Scientist: How does a nanobody grip a surface where strand backbone, greasy side chains and charged groups lie side by side? That is the problem posed by this bacterial KANL3/Tex30 alpha/beta hydrolase-like domain-containing protein.

The target is: MDDVRYALDFLSHRYPGIPVILAGFSFGAYVGLRVGAVDGRVRALIGLGVPARSFNGDTLQGCTKPKLIIHGSRDEIAPYPLTARWFEQLPAPKTMIAVEGADHFFQGRLDEVQTIIASFVQTL

The starting nanobody, numbered sequentially along its chain, is: QVQLQESGGGLVQAGGSLRLSCTVSGRTSSTYTLGWFRQAAGKGREFVAAMSFGFNLPYHTDSVKGRFTISKDSAKNTMYLQMNSLKPEDTAVYYCAHYSGSIISYNVEYVDNWGQGTQVTVSS

Predicted complex (target, then binder):
């Protein structure tokens, strides 16, 4: 989406040479992952509650950036089985963490999500 | 075939420490994850911790967070679980788990291979 590219343009101008980690939630993950997979300013990708149906078969082929997917096992808005199937088709490097019992909004589990993201950033 | 060899279990007093090891041999996928589950008498297997070998991304269940630390030695294809501040409720058979894919889940159905288990007993 143009809004994501515009934000990347702003950040690259303001902070030249600093790598960007792009994270998106729900529909924002759909937009963010597609833009971030091909944009050279983006170092790594994070998707939260990724709506696999929105990708319509796009599996980010050719993306060699580290990809982290965090998804609730009881997500009823972006059904977990669909996202898991889509994730399996993504190119490496990739990891998905299923937050067992969590819904689409990770209600009551946001500290766990934050800890996962912090750990991932430290591996970069 | 993938072979998993656990070691390091034993009897320890509450407040003590143990270090478990799991060594992977045989043919693995190009990306894999190793994890620890535990099974107390009369209960099902419970997720403890896992580590993606592609990302060095550790993930611990809340009940052990801050007390247990997962790590790896990639040259030896070995994962470790350092268990500190042990409590009687940590008493269980600890199983090494191998995931041929990149999904970390509490759900035992995603585990492709199990070790034979090592007993950890924490006396009060």
């Amino acid at each position: 989406m143009d809004d994501v590219r515009y934000a990347l343009d702003f950040l690259s101008h303001r902070y030249p040479g600093i790598p960007v980690i792009l994270a998106g939630f729900s529909f924002g993950a759909y937009v963010g992952l597609r833009v971030g997979a091909v944009d050279g300013r983006v170092r790594a990708l994070i998707g939260l509650g990724v709506p696999a149906r929105s990708f319509n078969g796009d599996t980010l082929q050719g993306c060699t950036k580290p990809k982290l997917i965090i998804h609730g096992s009881r997500d009823e808005i972006a059904p977990y089985p669909l996202t898991a199937r889509w994730f399996e088709q993504l190119p490496a490097p990739k990891t998905m963490i299923a937050v067992e019992g969590a819904d689409h909004f990770f209600q009551g589990r946001l500290d766990e999500v934050q800890t996962i993201i912090a750990s991932f950033v430290q591996t970069l | 075939q993938v072979q998993l060899q656990e070691s390091g279990g034993g009897l320890v007093q509450a407040g003590g420490s143990l270090r478990l090891s799991c060594t992977v041999s045989g043919r693995t996928s190009s990306t894999y994850t190793l994890g620890w589950f535990r099974q107390a008498a009369g209960k099902g297997r419970e997720f403890v911790a896992a580590m993606s070998f592609g990302f060095n991304l550790p993930y611990h269940t809340d009940s052990v967070k801050g007390r247990f630390t997962i790590s790896k030695d990639s040259a030896k294809n070995t994962m470790y679980l350092q268990m500190n501040s042990l409590k009687p409720e940590d008493t269980a058979v600890y199983y090494c788990a191998h995931y041929s894919g990149s999904i970390i889940s509490y759900n035992v159905e995603y585990v492709d291979n199990w070790g034979q288990g090592t007993q950890v007993t924490v006396s009060s």

Colleague: However plausible they look, all the structures and binding effects here are computed, not measured. Each design is compared with the template, the best one up to that point.

Scientist: Is F55Y, in the binder's CDR2, something I'd regret ordering?

Colleague: Probably; predicted binding gets worse. F55 lies against the target's P66, K67, P93, K94, T95 and F120. With tyrosine the binder has no reliable placement, perhaps because that patch accommodates the added hydroxyl poorly.

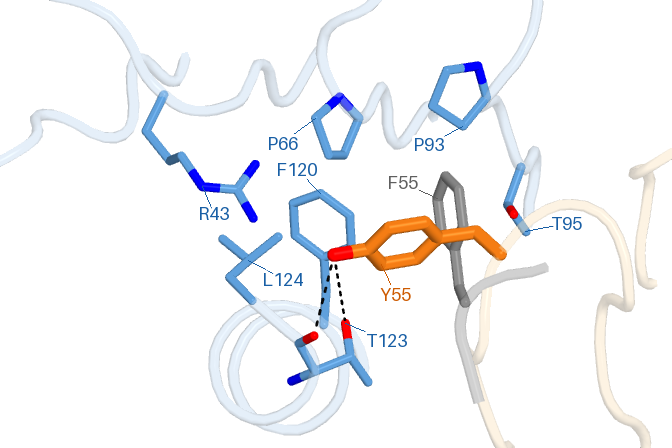
F55Y near the target's P66, P93, T95 and F120, with the old side chain gray, the new one orange and target residues blue. Each close-up shows one of several predicted models, with close polar atoms joined by dashes; the description keeps to bonds found in a majority of the models.

Scientist: Does I104V, in CDR3, make it bind better?

Colleague: No, it is predicted to bind far worse. I104 makes backbone hydrogen bonds with the target's M96 and A98, pairing with that strand while its side chain covers I97. Valine is just one carbon smaller, yet the docking becomes uncertain. That side-chain fit may hold the pairing in place.

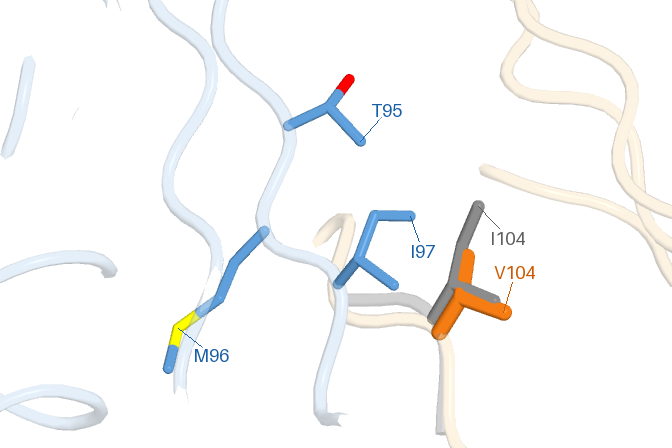
I104V beside the target's T95, M96 and I97.

Scientist: Good or bad for binding: I103G, next door?

Colleague: Very bad, by the prediction. I103 rests on the target's F87 and M96, and with glycine no dependable complex emerges. Glycine removes the hydrophobic side chain and loosens the backbone, and either could undermine the pairing.

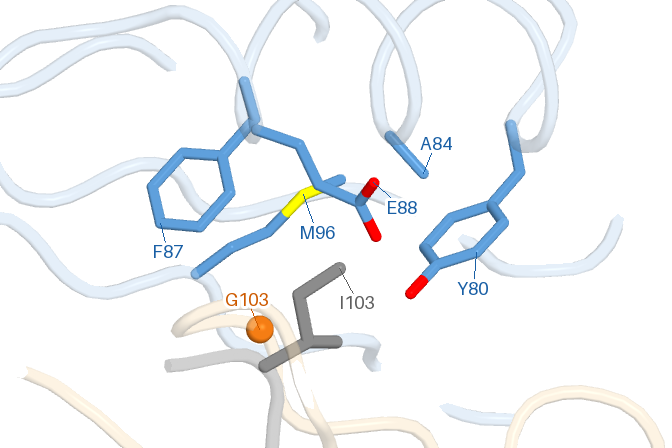
I103G near the target's A84, F87 and M96.

Scientist: If F55T went in, would the complex be more or less stable?

Colleague: More stable in the model, so this becomes the template. Threonine gives up the ring's contacts with the target's P66, K67 and F120, but keeps P93 and K94 and hydrogen-bonds to T95. A short polar group with a partner seems to suit this spot. Elsewhere, the binder's I104 gains contact with T95 and its N107 with E100. Its Y59 loses some packing, while its D62 is no longer close to the like-charged E112, so the benefit may be spread around.

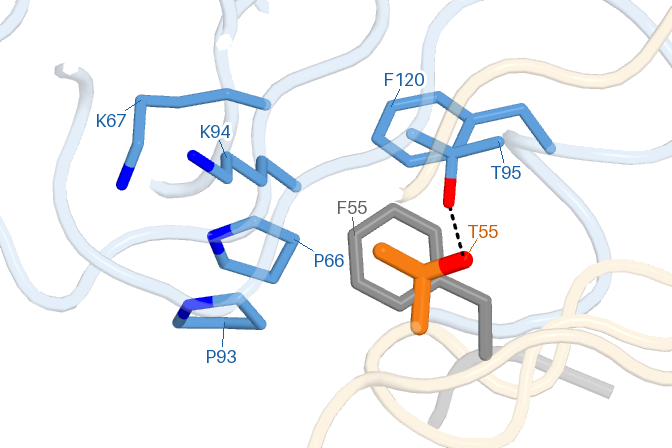
F55T beside the target's P93, K94 and T95.

Scientist: Would I regret ordering L57F, in CDR2?

Colleague: Probably; predicted binding gets much worse. Both side chains touch the target's T95, I97, S119 and F120, so the ring gains nothing, and the binder's S52 loses its packing against T95. I suspect a rigid ring fits poorly between strand and helix.

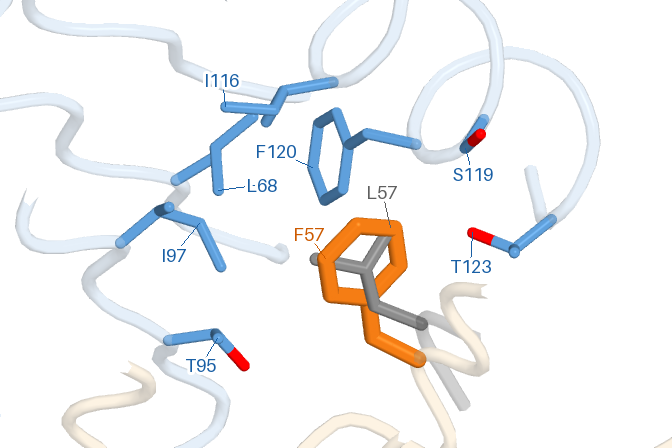
L57F among the target's T95, I97, S119 and F120.

Scientist: Does S102W, in CDR3, improve binding?

Colleague: No, expected binding drops sharply. S102 tucks against the target's F87 and K94 and makes a backbone hydrogen bond with M96. Tryptophan leaves the binder's position unresolved, probably because its bulk keeps the two backbones apart.

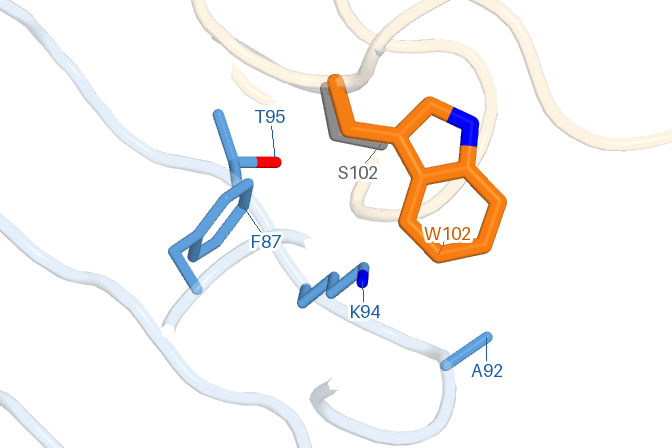
S102W near the target's F87, K94 and T95.

Scientist: Is T31D, in CDR1, good or bad?

Colleague: Good, according to the prediction, and it joins the template. T31 only grazes the target's A92, whereas aspartate settles against it, and the binder's N56 picks up T123. The target's nearby K94 might welcome a negative charge, but no salt bridge appears, so that is a guess.

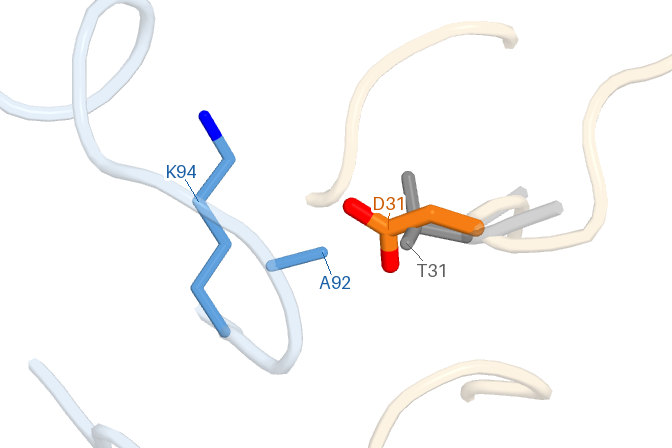
T31D near the target's A92 and K94.

Scientist: With S52V in CDR2, would the complex be more or less stable?

Colleague: Much less stable, as computed. Valine still touches the target's T95 but cannot make serine's hydrogen bond to it. The binder's D31 also loses A92, and its T55 loses P93 and K94, although its Y106 gains a hydrogen bond to E112. The small hydroxyl seems to position this part of the interface.

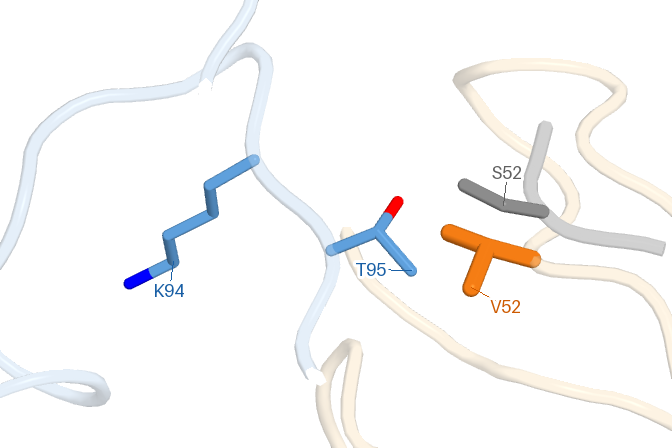
S52V beside the target's K94 and T95.

Scientist: Is T55H an order I'd regret?

Colleague: Probably; modelled binding is far worse. T55 touches the target's P93 and K94 and hydrogen-bonds to T95, while histidine gives no trustworthy arrangement. Taken with tyrosine, that suggests polar rings fit badly here: phenylalanine is tolerated, but threonine's short reach works better.

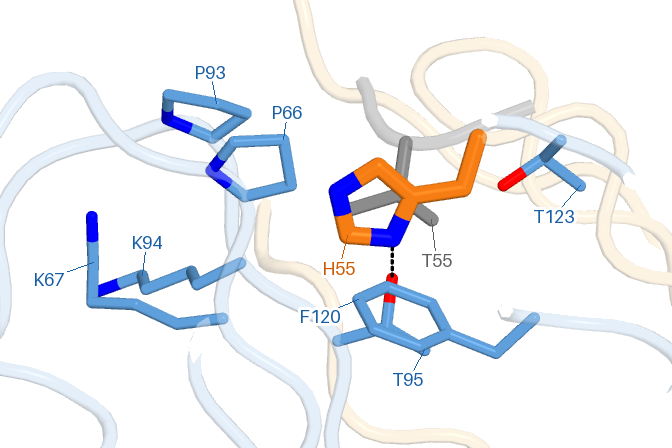
T55H near the target's P93, K94 and T95.

Scientist: Does Y106R, in CDR3, make it bind better?

Colleague: Yes, predicted binding goes up, and the template takes this mutation too. The contacts don't explain why. Tyrosine leans on the target's E100, whereas arginine loses that contact and sits near R109, a like charge. The binder's P58 gains S119, and its D31 loses A92. Longer-range attraction to the target's E100 and E112 is conceivable, but unproven.

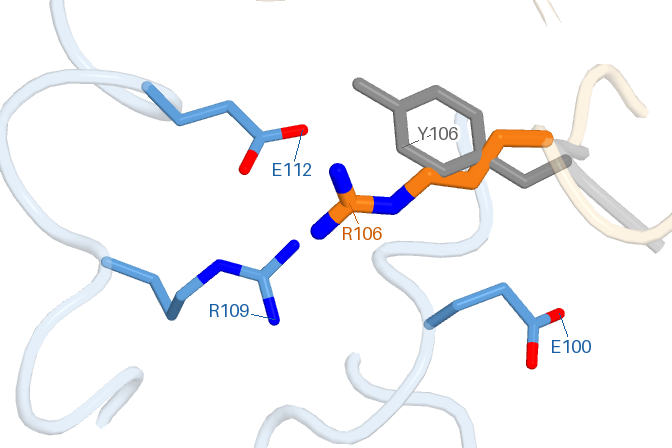
Y106R among the target's E100, R109 and E112.

Scientist: And L57F on this template: good or bad?

Colleague: Bad in the prediction, though less severely than before. The ring again meets the same four target residues as leucine, while the binder's P58 loses S119 and its I103 loses A84. The extra bulk may nudge its neighbors out of place.

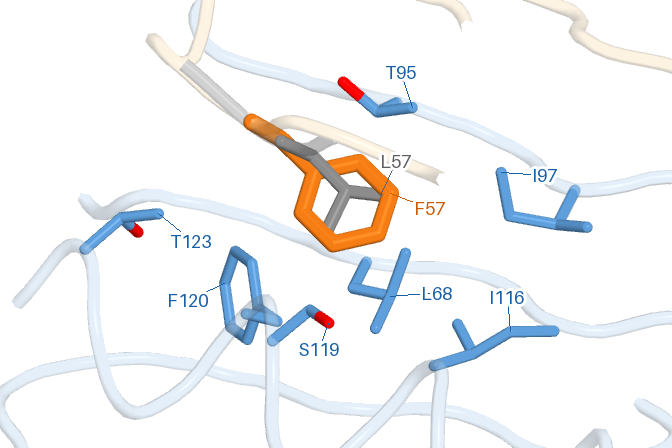
L57F near the target's T95, I97, S119 and F120.

Scientist: Would I103V leave the complex more or less stable?

Colleague: Less stable, the model says. In this template, I103 reaches the target's A84 as well as F87 and M96. Valine keeps the latter two but falls short of A84. Together with glycine, this suggests that the hollow needs isoleucine's full length.

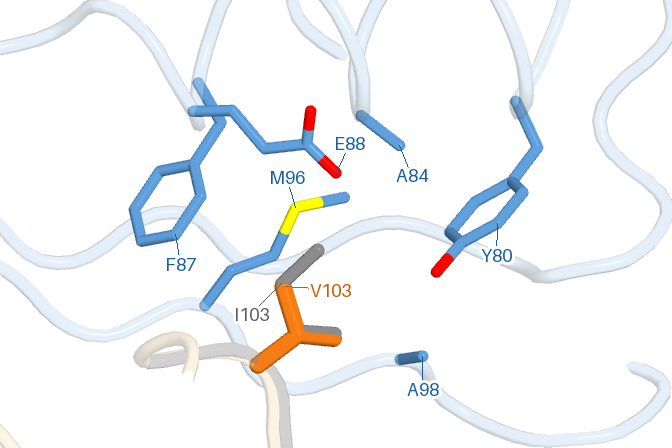
I103V beside the target's A84, F87 and M96.

Scientist: Would I regret ordering Y32F, in CDR1?

Colleague: Not really; predicted binding is about unchanged, and the template keeps tyrosine. Neither ring makes lasting contact with the target, so the hydroxyl presumably contributes little. The binder's I103 gains contact with E88, without evident benefit.

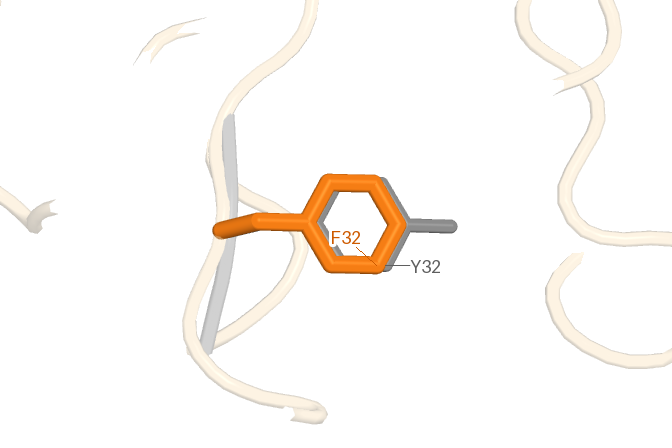
Y32F, with no target residue close enough to be drawn.

Scientist: Does S105Y, in CDR3, strengthen binding?

Colleague: No, it is expected to bind much worse. Serine only brushes the target's A98 and E100. Tyrosine lies against A98 and hydrogen-bonds to Y80, but the binder's Y110 loses its own bond to Y80, and its N107 loses E100. The new contacts apparently displace useful ones.

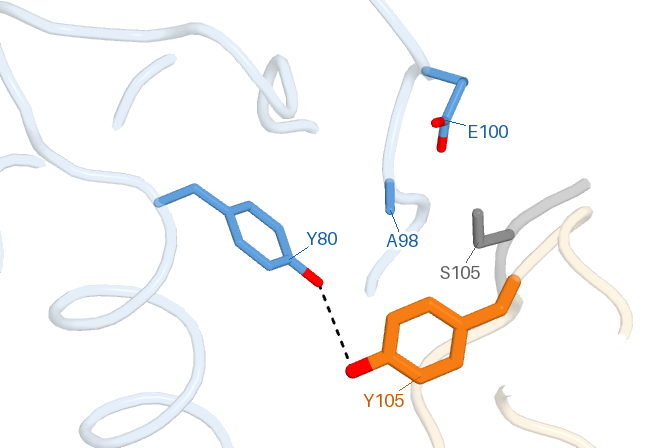
S105Y near the target's Y80, A98 and E100.

Scientist: Good or bad: L57Y?

Colleague: Very bad, as modelled. Tyrosine keeps the target's I97, S119 and F120, and adds both contact with I116 and a hydrogen bond to its backbone. But it loses T95, and the binder's P58 loses S119. As with phenylalanine, the shape seems unsuitable, and a new hydrogen bond doesn't compensate.

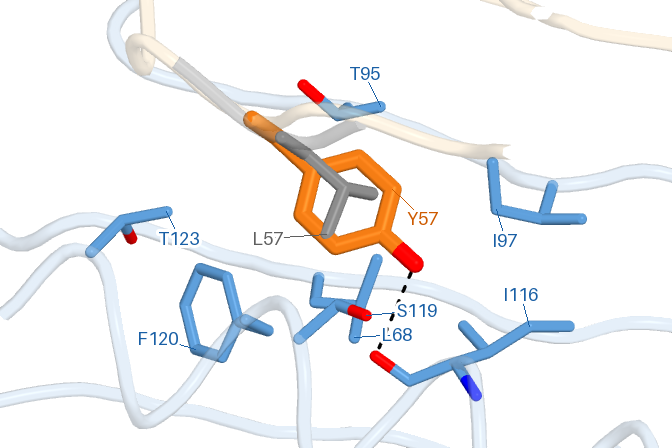
L57Y among the target's T95, I97, I116, S119 and F120.

Scientist: If Y59F went into CDR2, would the complex be more or less stable?

Colleague: Less stable, by the prediction. The ring still covers the target's I97 and I116, but the hydrogen bond to E112 disappears. With nothing else visibly changing, the hydroxyl is the likely difference.

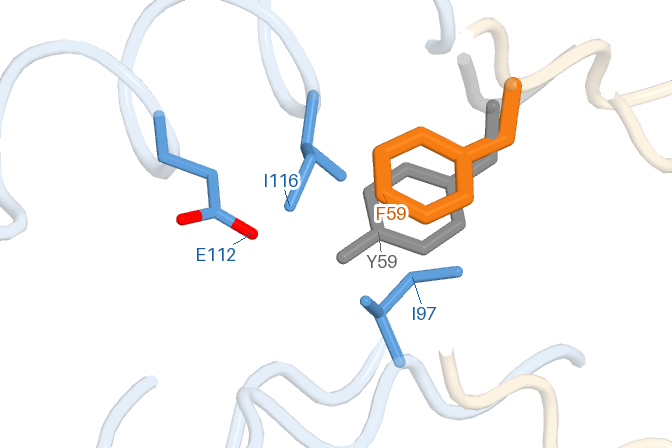
Y59F beside the target's I97, E112 and I116.

Scientist: Is S105G something I'd regret ordering?

Colleague: Not really; computed binding stays about level, and the template keeps serine. Glycine skims the target's A98 and loses the faint touch on E100, while the binder's Y110 swaps its hydrogen bond from Y80 to E100. This position seems to need little side chain.

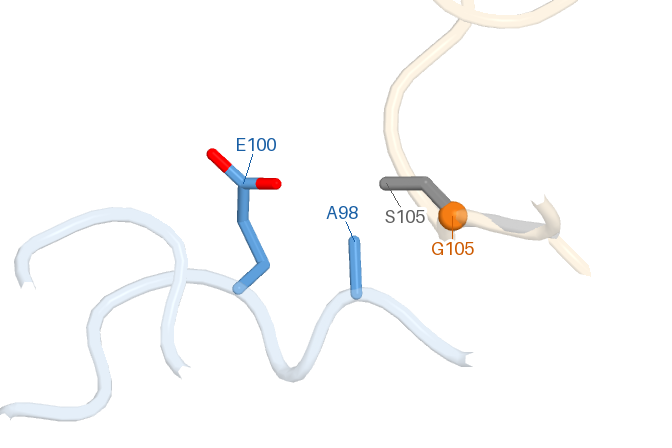
S105G near the target's A98 and E100.

Scientist: Which design comes out best overall?

Colleague: The one carrying T31D, F55T and Y106R. It is predicted to bind far better than the starting nanobody, with a confidently modelled interface.

Its sequence is: QVQLQESGGGLVQAGGSLRLSCTVSGRTSSDYTLGWFRQAAGKGREFVAAMSFGTNLPYHTDSVKGRFTISKDSAKNTMYLQMNSLKPEDTAVYYCAHYSGSIISRNVEYVDNWGQGTQVTVSS

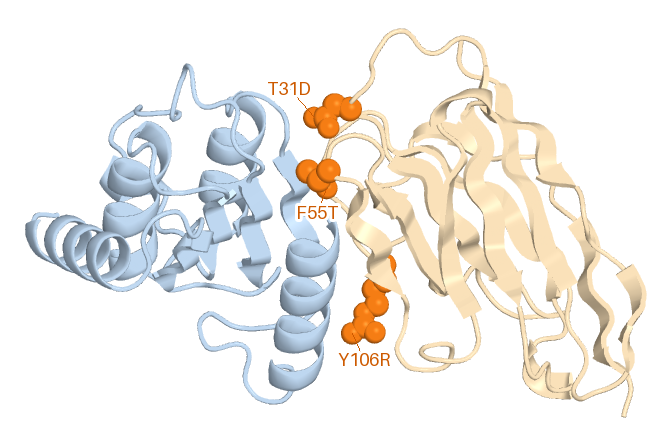
The whole final complex, with the target pale blue, the binder pale orange and the side chains that differ from the start as orange spheres.

Scientist: So what does this target want from a binder?

Colleague: The predictions favor a CDR3 that pairs its backbone with the target's M96 and A98. That stretch does best with a small serine at 102 and isoleucines at 103 and 104, the first filling the space by A84, F87 and M96, the second covering T95 and I97.

In CDR2, they favor short hydroxyl side chains at 52 and 55 to hydrogen-bond with the target's T95, leucine at 57 between strand and helix, and tyrosine at 59 to cover I97 and I116 while bonding to E112. Aspartate at 31 and arginine at 106 are also preferred, for less clear reasons.

They argue against shortening either isoleucine, losing the hydroxyl at 52 or 59, and placing aromatic rings at 55, 57, 102 or 105, even where a ring adds contacts of its own.